# Substitutions in a nanobody directed at a Planctomycetales protein

The target was a polyhydroxyalkanoic acid system family protein from a Planctomycetales bacterium.

Target sequence: MQPISIDIHHSLGKEEARRRIDAGFDKIRQQLVGGLGIMFKLDHKWNADRLELQGSGLGQRLQGYIDVFADRVTIQLELPALLAAAADAIADKVKRQSQVLLEDRNK

Starting nanobody, numbered sequentially along the chain: QVQLQESGGGLVQPGGSLRLSCAASGSDISKSLVGWYRQAPGKQREPVAISATEENTAYAEPVKGRFTISRDNAQNKVYLQMNSLKPEDTAVYYCWLMDFSTLPGSWGQGTQVTVSS

The two are predicted to dock like this:
Amino acid sequence: MQPISIDIHHSLGKEEARRRIDAGFDKIRQQLVGGLGIMFKLDHKWNADRLELQGSGLGQRLQGYIDVFADRVTIQLELPALLAAAADAIADKVKRQSQVLLEDRNK
Amino acid sequence: QVQLQESGGGLVQPGGSLRLSCAASGSDISKSLVGWYRQAPGKQREPVAISATEENTAYAEPVKGRFTISRDNAQNKVYLQMNSLKPEDTAVYYCWLMDFSTLPGSWGQGTQVTVSS
Repeated sequence: MQPISIDIHHSLGKEEARRRIDAGFDKIRQQLVGGLGIMFKLDHKWNADRLELQGSGLGQRLQGYIDVFADRVTIQLELPALLAAAADAIADKVKRQSQVLLEDRNK
Repeated sequence: QVQLQESGGGLVQPGGSLRLSCAASGSDISKSLVGWYRQAPGKQREPVAISATEENTAYAEPVKGRFTISRDNAQNKVYLQMNSLKPEDTAVYYCWLMDFSTLPGSWGQGTQVTVSS
């Protein structure tokens, strides 16, 4: 398993950050459209302020979670060995898309 | 721009063999996930075999032991050796490549494999 850890700062407060993560999860998932997105069937559920993630396909498993805090979101992913070489690209994409979701737009 | 060209499809009897090839340009397969997907009429496209390296591969359960993915990094080509073919293997087979630095990857045009008496 290849671990990925991402921390994202925000100023939204816990409830708004959670709402945006919940509402935007399908957009993040669509970043895997194409082969990678078809490779794994992804499921998610909330457990309090933690979004739990699971995926399976090709005899491989991935798992992770997103913890929502008042001033940050933390993302932990465990990628199967098949994806280890792509871990940096996956982490960068997840981080950038999550940063967009959590951007303050009070302008 | 990444381009993928499949070849080697055709009509074969049950129990027969085919070898699919995929020539890649515009990306280095040694720095890529590569693989084969297939789509039968009326069904969704599904993964068949994926290779991250020569030794790091994964297969869909229905093809394990019958299909072998391989790569030639020097010639920038990906192969799928298909043995003991069954009628349920009939599909369009697509080559797929995802450079480790980009997502979601690129598709070839597909090659038809038909297993029938």

Every structure and every statement about binding here is a prediction from a modeled interface, not a measurement.

## 1. Position 55

The first trial substituted E to R at position 55 in the binder's CDR2, where glutamate had no lasting contact with the target. The change was predicted to be neutral and was not kept. Arginine also stayed clear of the target, which probably explains the indifference to charge.

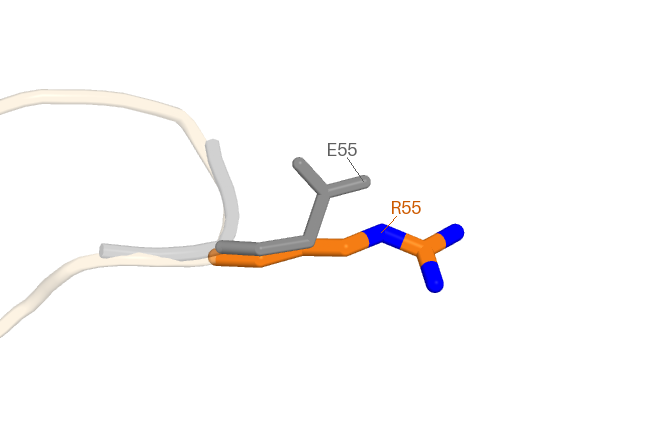
E to R at position 55, with the old side chain gray and the new one orange; target residues, blue in other close-ups, are too distant to appear. Throughout, dashed lines are the polar contacts of just the one model drawn; the text follows the consensus of the predictions, so the two can differ.

## 2. Position 98

In CDR3, M98 rested against target L36. Substituting M to L at position 98 was predicted to be tolerated without gain, so the parent sequence stood. Leucine met the same residue, suggesting that either nonpolar side chain suited this spot.

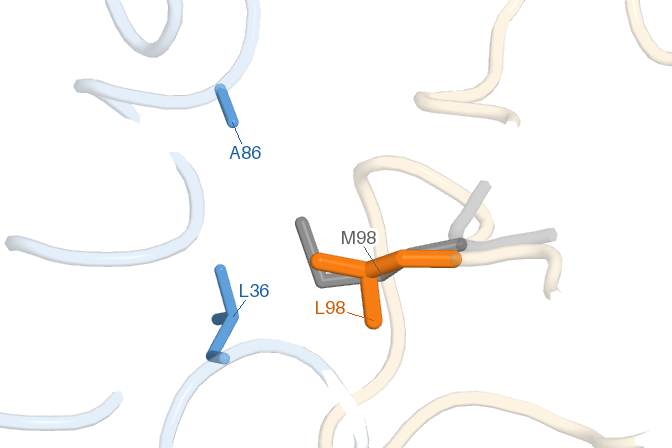
M to L at position 98, with target L36 and A86.

## 3. Positions 52, 59, 96 and 100

This trial combined A to F at position 52, Y to L at 59, W to E at 96 and F to L at 100. Binder A52 had touched target L82, Y59 had grazed L58, W96 had covered G35, L36 and M39, and F100 had lain against A85 and A86.

The set was predicted to be severely damaging and was discarded. No reliable binding orientation emerged. Replacing tryptophan with a charge against a nonpolar patch was a plausible cause, although no substitution was isolated.

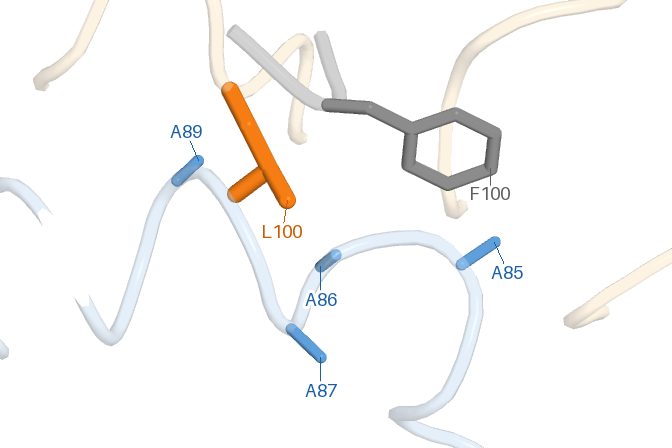
F to L at position 100, superimposed on the parent's pose, with target A85, A86, A87 and A89.

## 4. Position 56

Binder N56 hydrogen-bonded to the backbone of target A81 and touched L82. With N to M at position 56, predicted binding was essentially unchanged, and asparagine stayed. Methionine lay against both target residues, so nonpolar contact may have offset the lost bond.

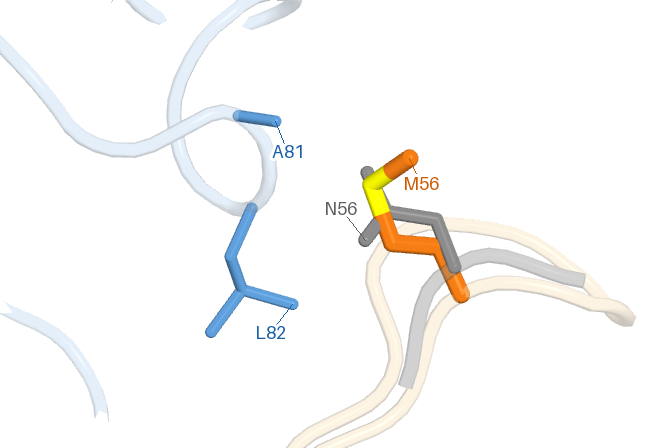
N to M at position 56, with target A81 and L82.

## 5. Position 101

Substituting S to R at position 101 replaced a CDR3 serine that only brushed target A89. The predicted effect was neutral, and the parent sequence was retained. Arginine found no steady partner, consistent with a peripheral position.

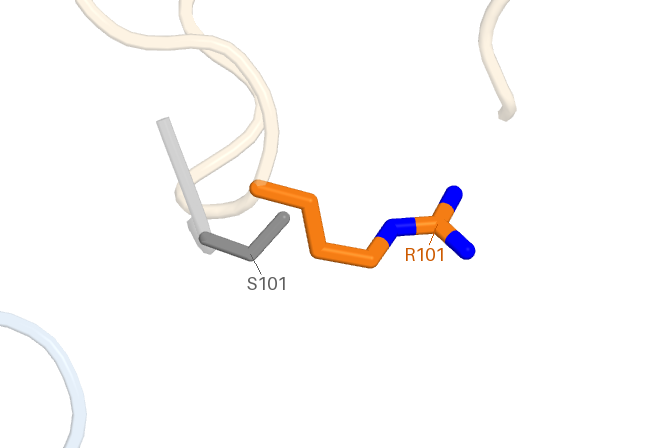
S to R at position 101, with the parent superimposed on the new pose and no target residue near enough to draw.

## 6. Position 33

In CDR1, L33 lay at the edge of target L82 and L83. Substituting L to K at position 33 was predicted to impair binding greatly and was rejected. The variant could not be placed on the target with confidence, probably because a charge was poorly accommodated beside these leucines.

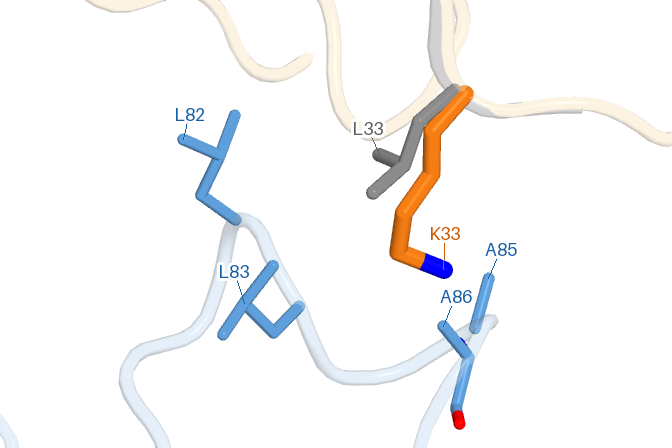
L to K at position 33, superimposed on the parent's pose, with target L82, L83, A85 and A86.

## 7. Position 105

The next substitution was G to E at position 105 in CDR3, where glycine made no persistent contact. It was predicted to be beneficial, and the variant became the parent sequence.

Glutamate lay against target G34 and hydrogen-bonded to the backbone of G35. Elsewhere, binder L103 gained contact with target A89, while W96 lost L36 and W107 lost I38. The target's glycines leave their backbone accessible, and a side chain reaching toward them may have helped, though neither the charge nor the bond was shown to be necessary.

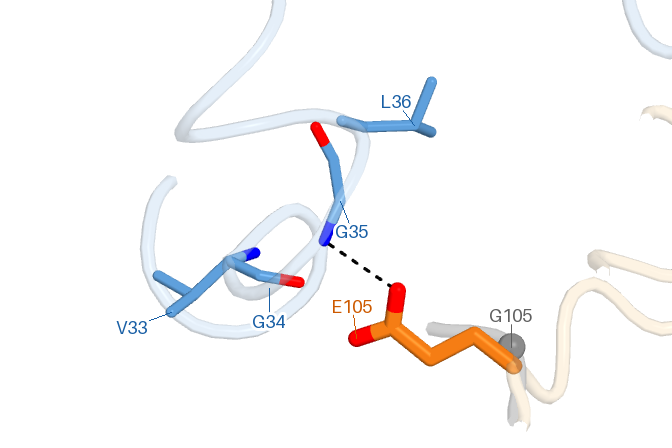
G to E at position 105, with target V33, G34, G35 and L36.

## 8. Positions 50, 56, 57 and 58

CDR2 received I to R at position 50, N to W at 56, T to N at 57 and A to V at 58. All four original residues had touched target L82, T57 only lightly. Binder I50 had also met target M39 and L58, N56 had bonded to A81, and binder A58 had met target L58 and Q60.

By the model, this variant was far less likely to bind, and it was dropped. Its position on the target was unresolved. Arginine in the nonpolar surroundings of position 50 was a likely liability, but crowding by the other substitutions could have contributed.

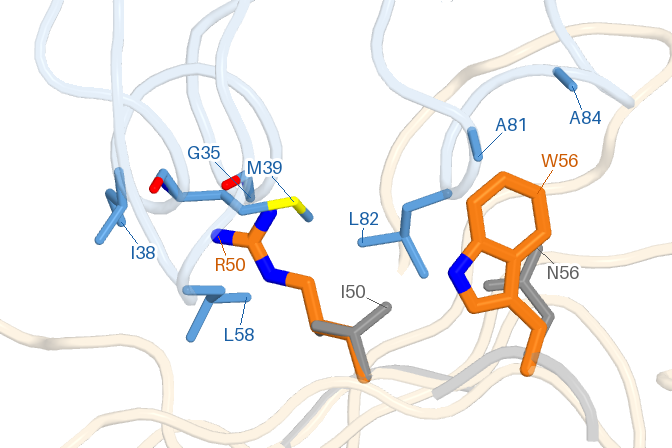
N to W at position 56 and I to R at 50, superimposed on the parent's pose, with target residues including M39, L58, A81 and L82.

## 9. Position 59

Binder Y59 made glancing contact with target L58. Substituting Y to I at position 59 was predicted to be neutral and was not adopted. Isoleucine made equally slight contact, so the aromatic ring appeared dispensable.

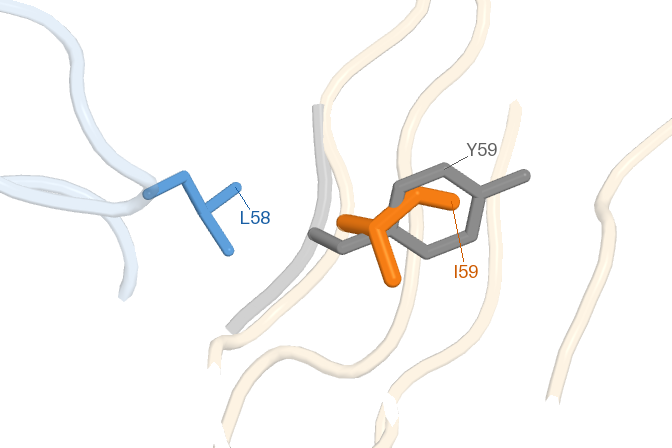
Y to I at position 59, with target L58.

## 10. Positions 55, 56, 57 and 99

This trial joined E to R at position 55, N to L at 56, T to K at 57 and D to R at 99. Neither acidic residue had engaged the target; N56 had contacted target A81 and L82, and T57 had skimmed L82.

The combination was predicted to be tolerated, leaving the parent sequence in place. Leucine touched A81 and L82 without the hydrogen bond, lysine grazed L82, and neither arginine found a partner. The new charges presumably remained in solvent.

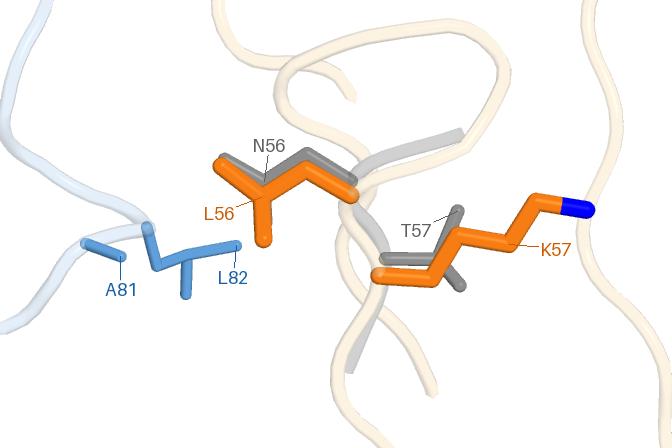
N to L at position 56 and T to K at 57, with target A81 and L82.

## 11. Position 105

Substituting E to S at position 105 removed the glutamate that touched target G34 and bonded to G35. This was predicted neither to improve nor to impair binding, and E105 was kept. Serine only brushed target V33, G34 and G35, suggesting that light contact could serve without the bond.

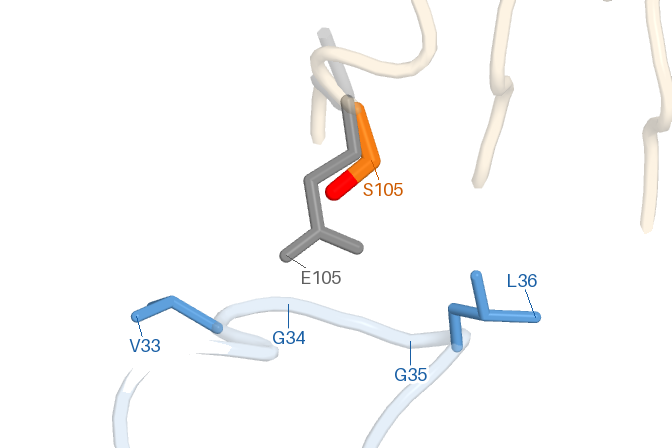
E to S at position 105, with target V33, G34, G35 and L36.

## 12. Positions 33, 98, 99 and 100

The substitutions were L to I at position 33, M to L at 98, D to L at 99 and F to T at 100. Binder L33 had grazed target L82 and L83, M98 had met L36, D99 had lacked a partner, and F100 had covered A85 and A86.

Together they were predicted to stabilize the complex, and all four entered the parent sequence. Binder I33 now sat against target L83, and W96 regained L36. L98 and T100 preserved their predecessors' contacts, while L99 made no steady one. A closer nonpolar fit may explain the gain, but no single substitution could be credited, and that at position 98 had been neutral alone.

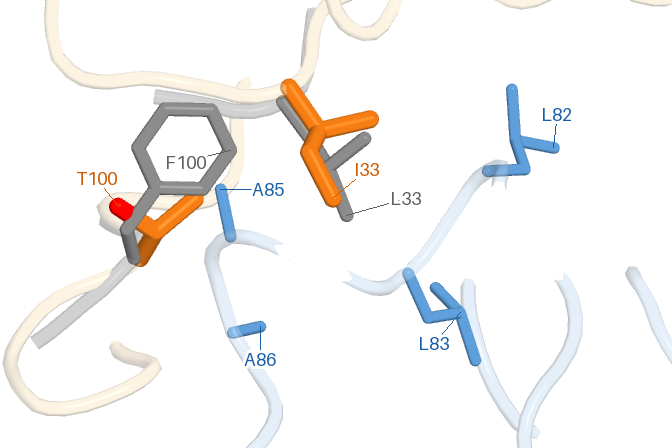
F to T at position 100 and L to I at 33, with target L82, L83, A85 and A86.

## 13. Positions 50, 56, 57 and 98

Here I to H at position 50 accompanied N to S at 56, T to V at 57 and L to I at 98. Binder I50 had bridged target M39, L58 and L82, N56 had engaged A81 and L82, T57 had skimmed L82, and L98 had met L36.

The predicted effect was strongly deleterious, and the set was discarded. Histidine kept target M39 and L58 but lost L82, serine lost the hydrogen bond, and valine made no lasting contact; I98 still reached L36. Binder A58, W96 and W107 lost target L82, M39 and G35, respectively. A loosened hold around L82 was a likely cause, though not traceable to one substitution.

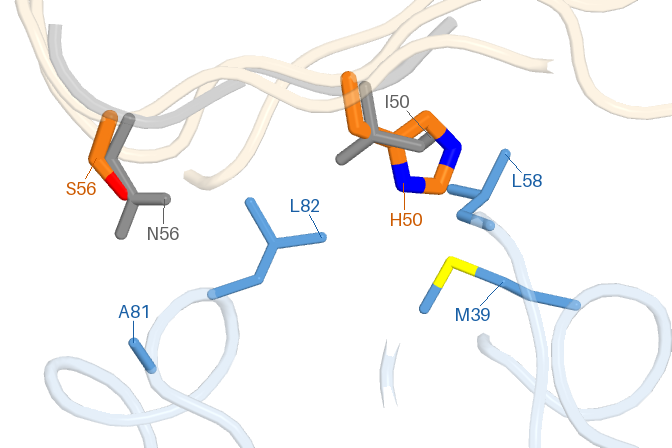
I to H at position 50 and N to S at 56, with target M39, L58, A81 and L82.

## 14. Position 57

Binder T57 lay just within reach of target L82. Substituting T to Q at position 57 left the design about as likely to bind, by the model, and was not carried forward. Glutamine made no steady contact, and binder N56 no longer rested on L82, so these contacts seemed to contribute little.

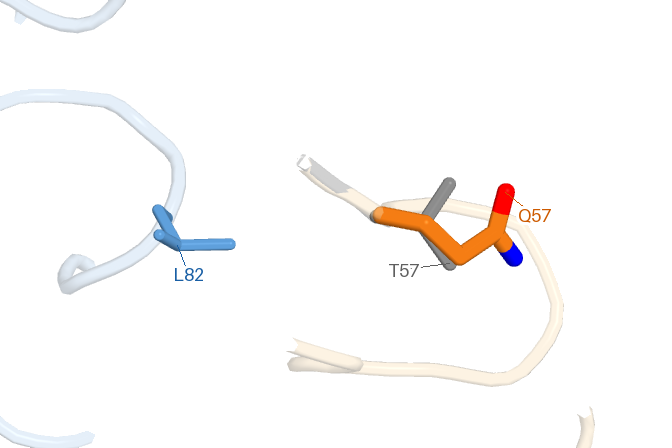
T to Q at position 57, with target L82.

## 15. Position 98

Substituting L to Q at position 98 replaced the leucine resting on target L36. It was predicted to destabilize the complex, and leucine was retained. Glutamine only skimmed target G34, G35 and L36. Binder I33 lost target L83, and framework Y37 lost both its packing and its hydrogen bond with G35. Since methionine and leucine had both served, the polar amide was probably a poor partner for L36.

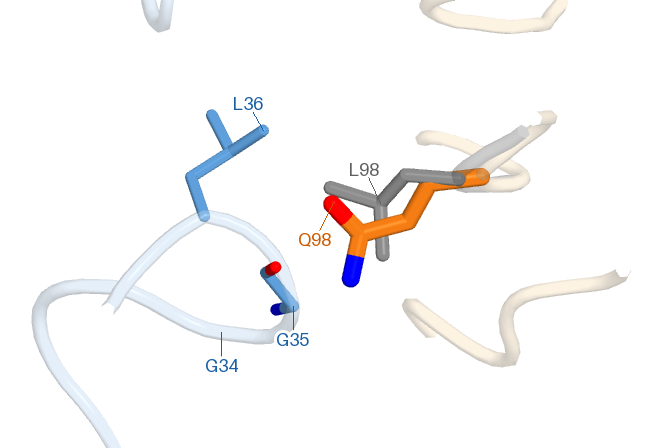
L to Q at position 98, with target G34, G35 and L36.

## 16. Positions 33, 100, 104 and 105

This trial combined I to L at position 33, T to Y at 100, P to E at 104 and E to G at 105. Binder I33 had touched target L83, T100 had met A85 and A86, P104 had lacked a partner, and E105 had engaged G34 and G35.

The set was predicted to be neutral and was not kept. Leucine made only light contacts, tyrosine retained both alanines, and neither E104 nor G105 engaged the target. Binder R45 gained target I38, while N56 lost L82. The contacts did not clearly explain why restoring glycine carried no net cost.

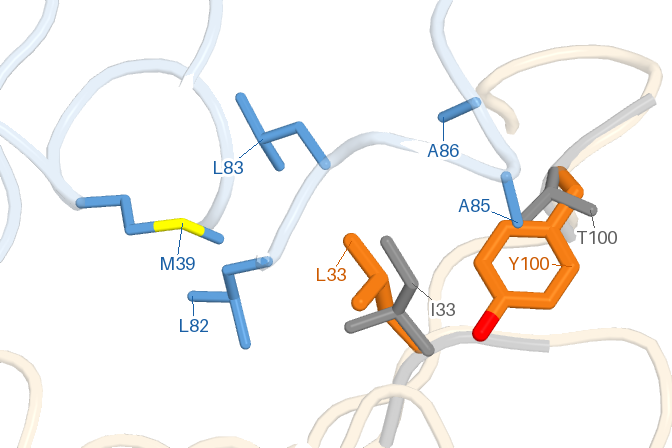
T to Y at position 100 and I to L at 33, with target M39, L82, L83, A85 and A86.

## 17. Position 28

In CDR1, D28 stood away from the target. Substituting D to N at position 28 was predicted to make no appreciable difference, and the parent sequence stood. Asparagine was likewise out of contact, so the charge probably mattered little.

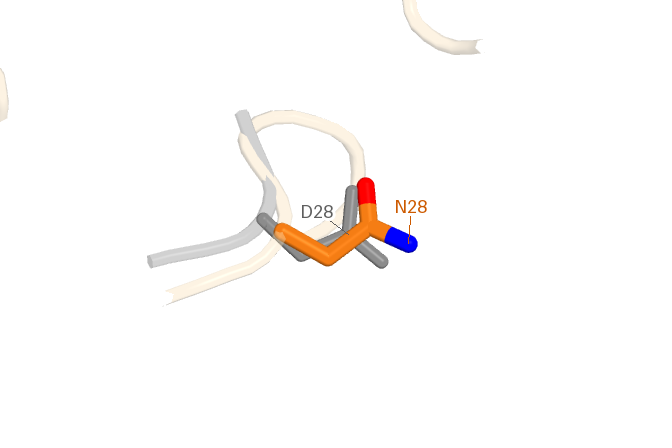
D to N at position 28, with no target residue near enough to draw.

## 18. Positions 33, 50, 100 and 103

The substitutions were I to E at position 33, I to G at 50, T to D at 100 and L to V at 103. Binder I33 had touched target L83, I50 had spanned M39, L58 and L82, T100 had met A85 and A86, and L103 had reached A89 and I90.

The combination was predicted to be highly damaging and was rejected. The binder shifted, with E33 touching target L36 and bonding to its backbone. G50 made only faint contacts, D100 and V103 disengaged, Y37 lost target G35, and E105 lost G34. The new bond apparently could not repay so much lost nonpolar contact, although the individual effects were not separated.

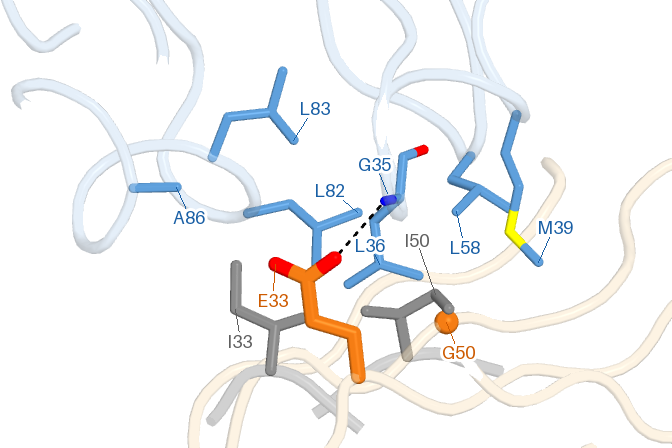
I to G at position 50 and I to E at 33, with target residues including L36, M39, L58, L82 and L83.

## The resulting design and the target's preferences

The best design came from trial 12 and carried I33, L98, L99 and T100, plus E105 from trial 7. It was predicted to bind better than the starting nanobody, with moderate confidence in the modeled interface.

Final sequence: QVQLQESGGGLVQPGGSLRLSCAASGSDISKSIVGWYRQAPGKQREPVAISATEENTAYAEPVKGRFTISRDNAQNKVYLQMNSLKPEDTAVYYCWLLLTSTLPESWGQGTQVTVSS

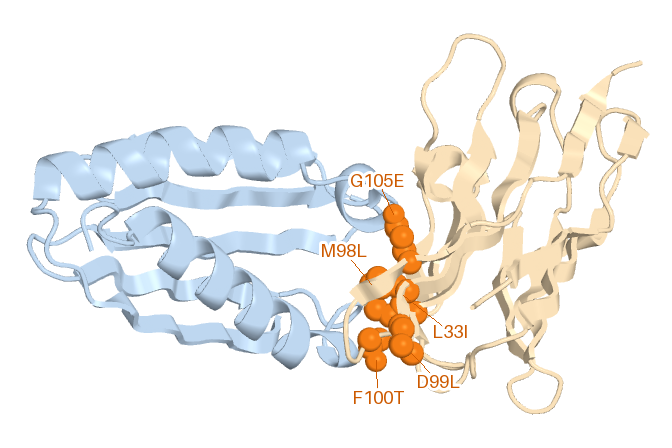
The final complex, with the target pale blue, the binder pale orange and side chains that differ from the start as orange spheres.

The predictions favored a largely nonpolar binding face. Binder I50, flanked by A52 and A58, covered the target patch of M39, L58 and L82, while W96 and a leucine or methionine at 98 met target L36. Position 33 suited an aliphatic residue beside target L83, and L103 reached target A89 and I90. Position 100 accommodated threonine or an aromatic ring against target A85 and A86. Binder Y37, never varied, and E105 bonded to the backbone of target G35, although serine served comparably at 105.

The clearest things to avoid, by the model, were lysine at position 33 and glutamine at 98. Charged, polar or very small residues at 50 and glutamate at 96 were also disfavored, but only as parts of combined substitutions. Changes at peripheral positions 28, 55, 57, 59 and 101 could be tolerated but offered no predicted gain.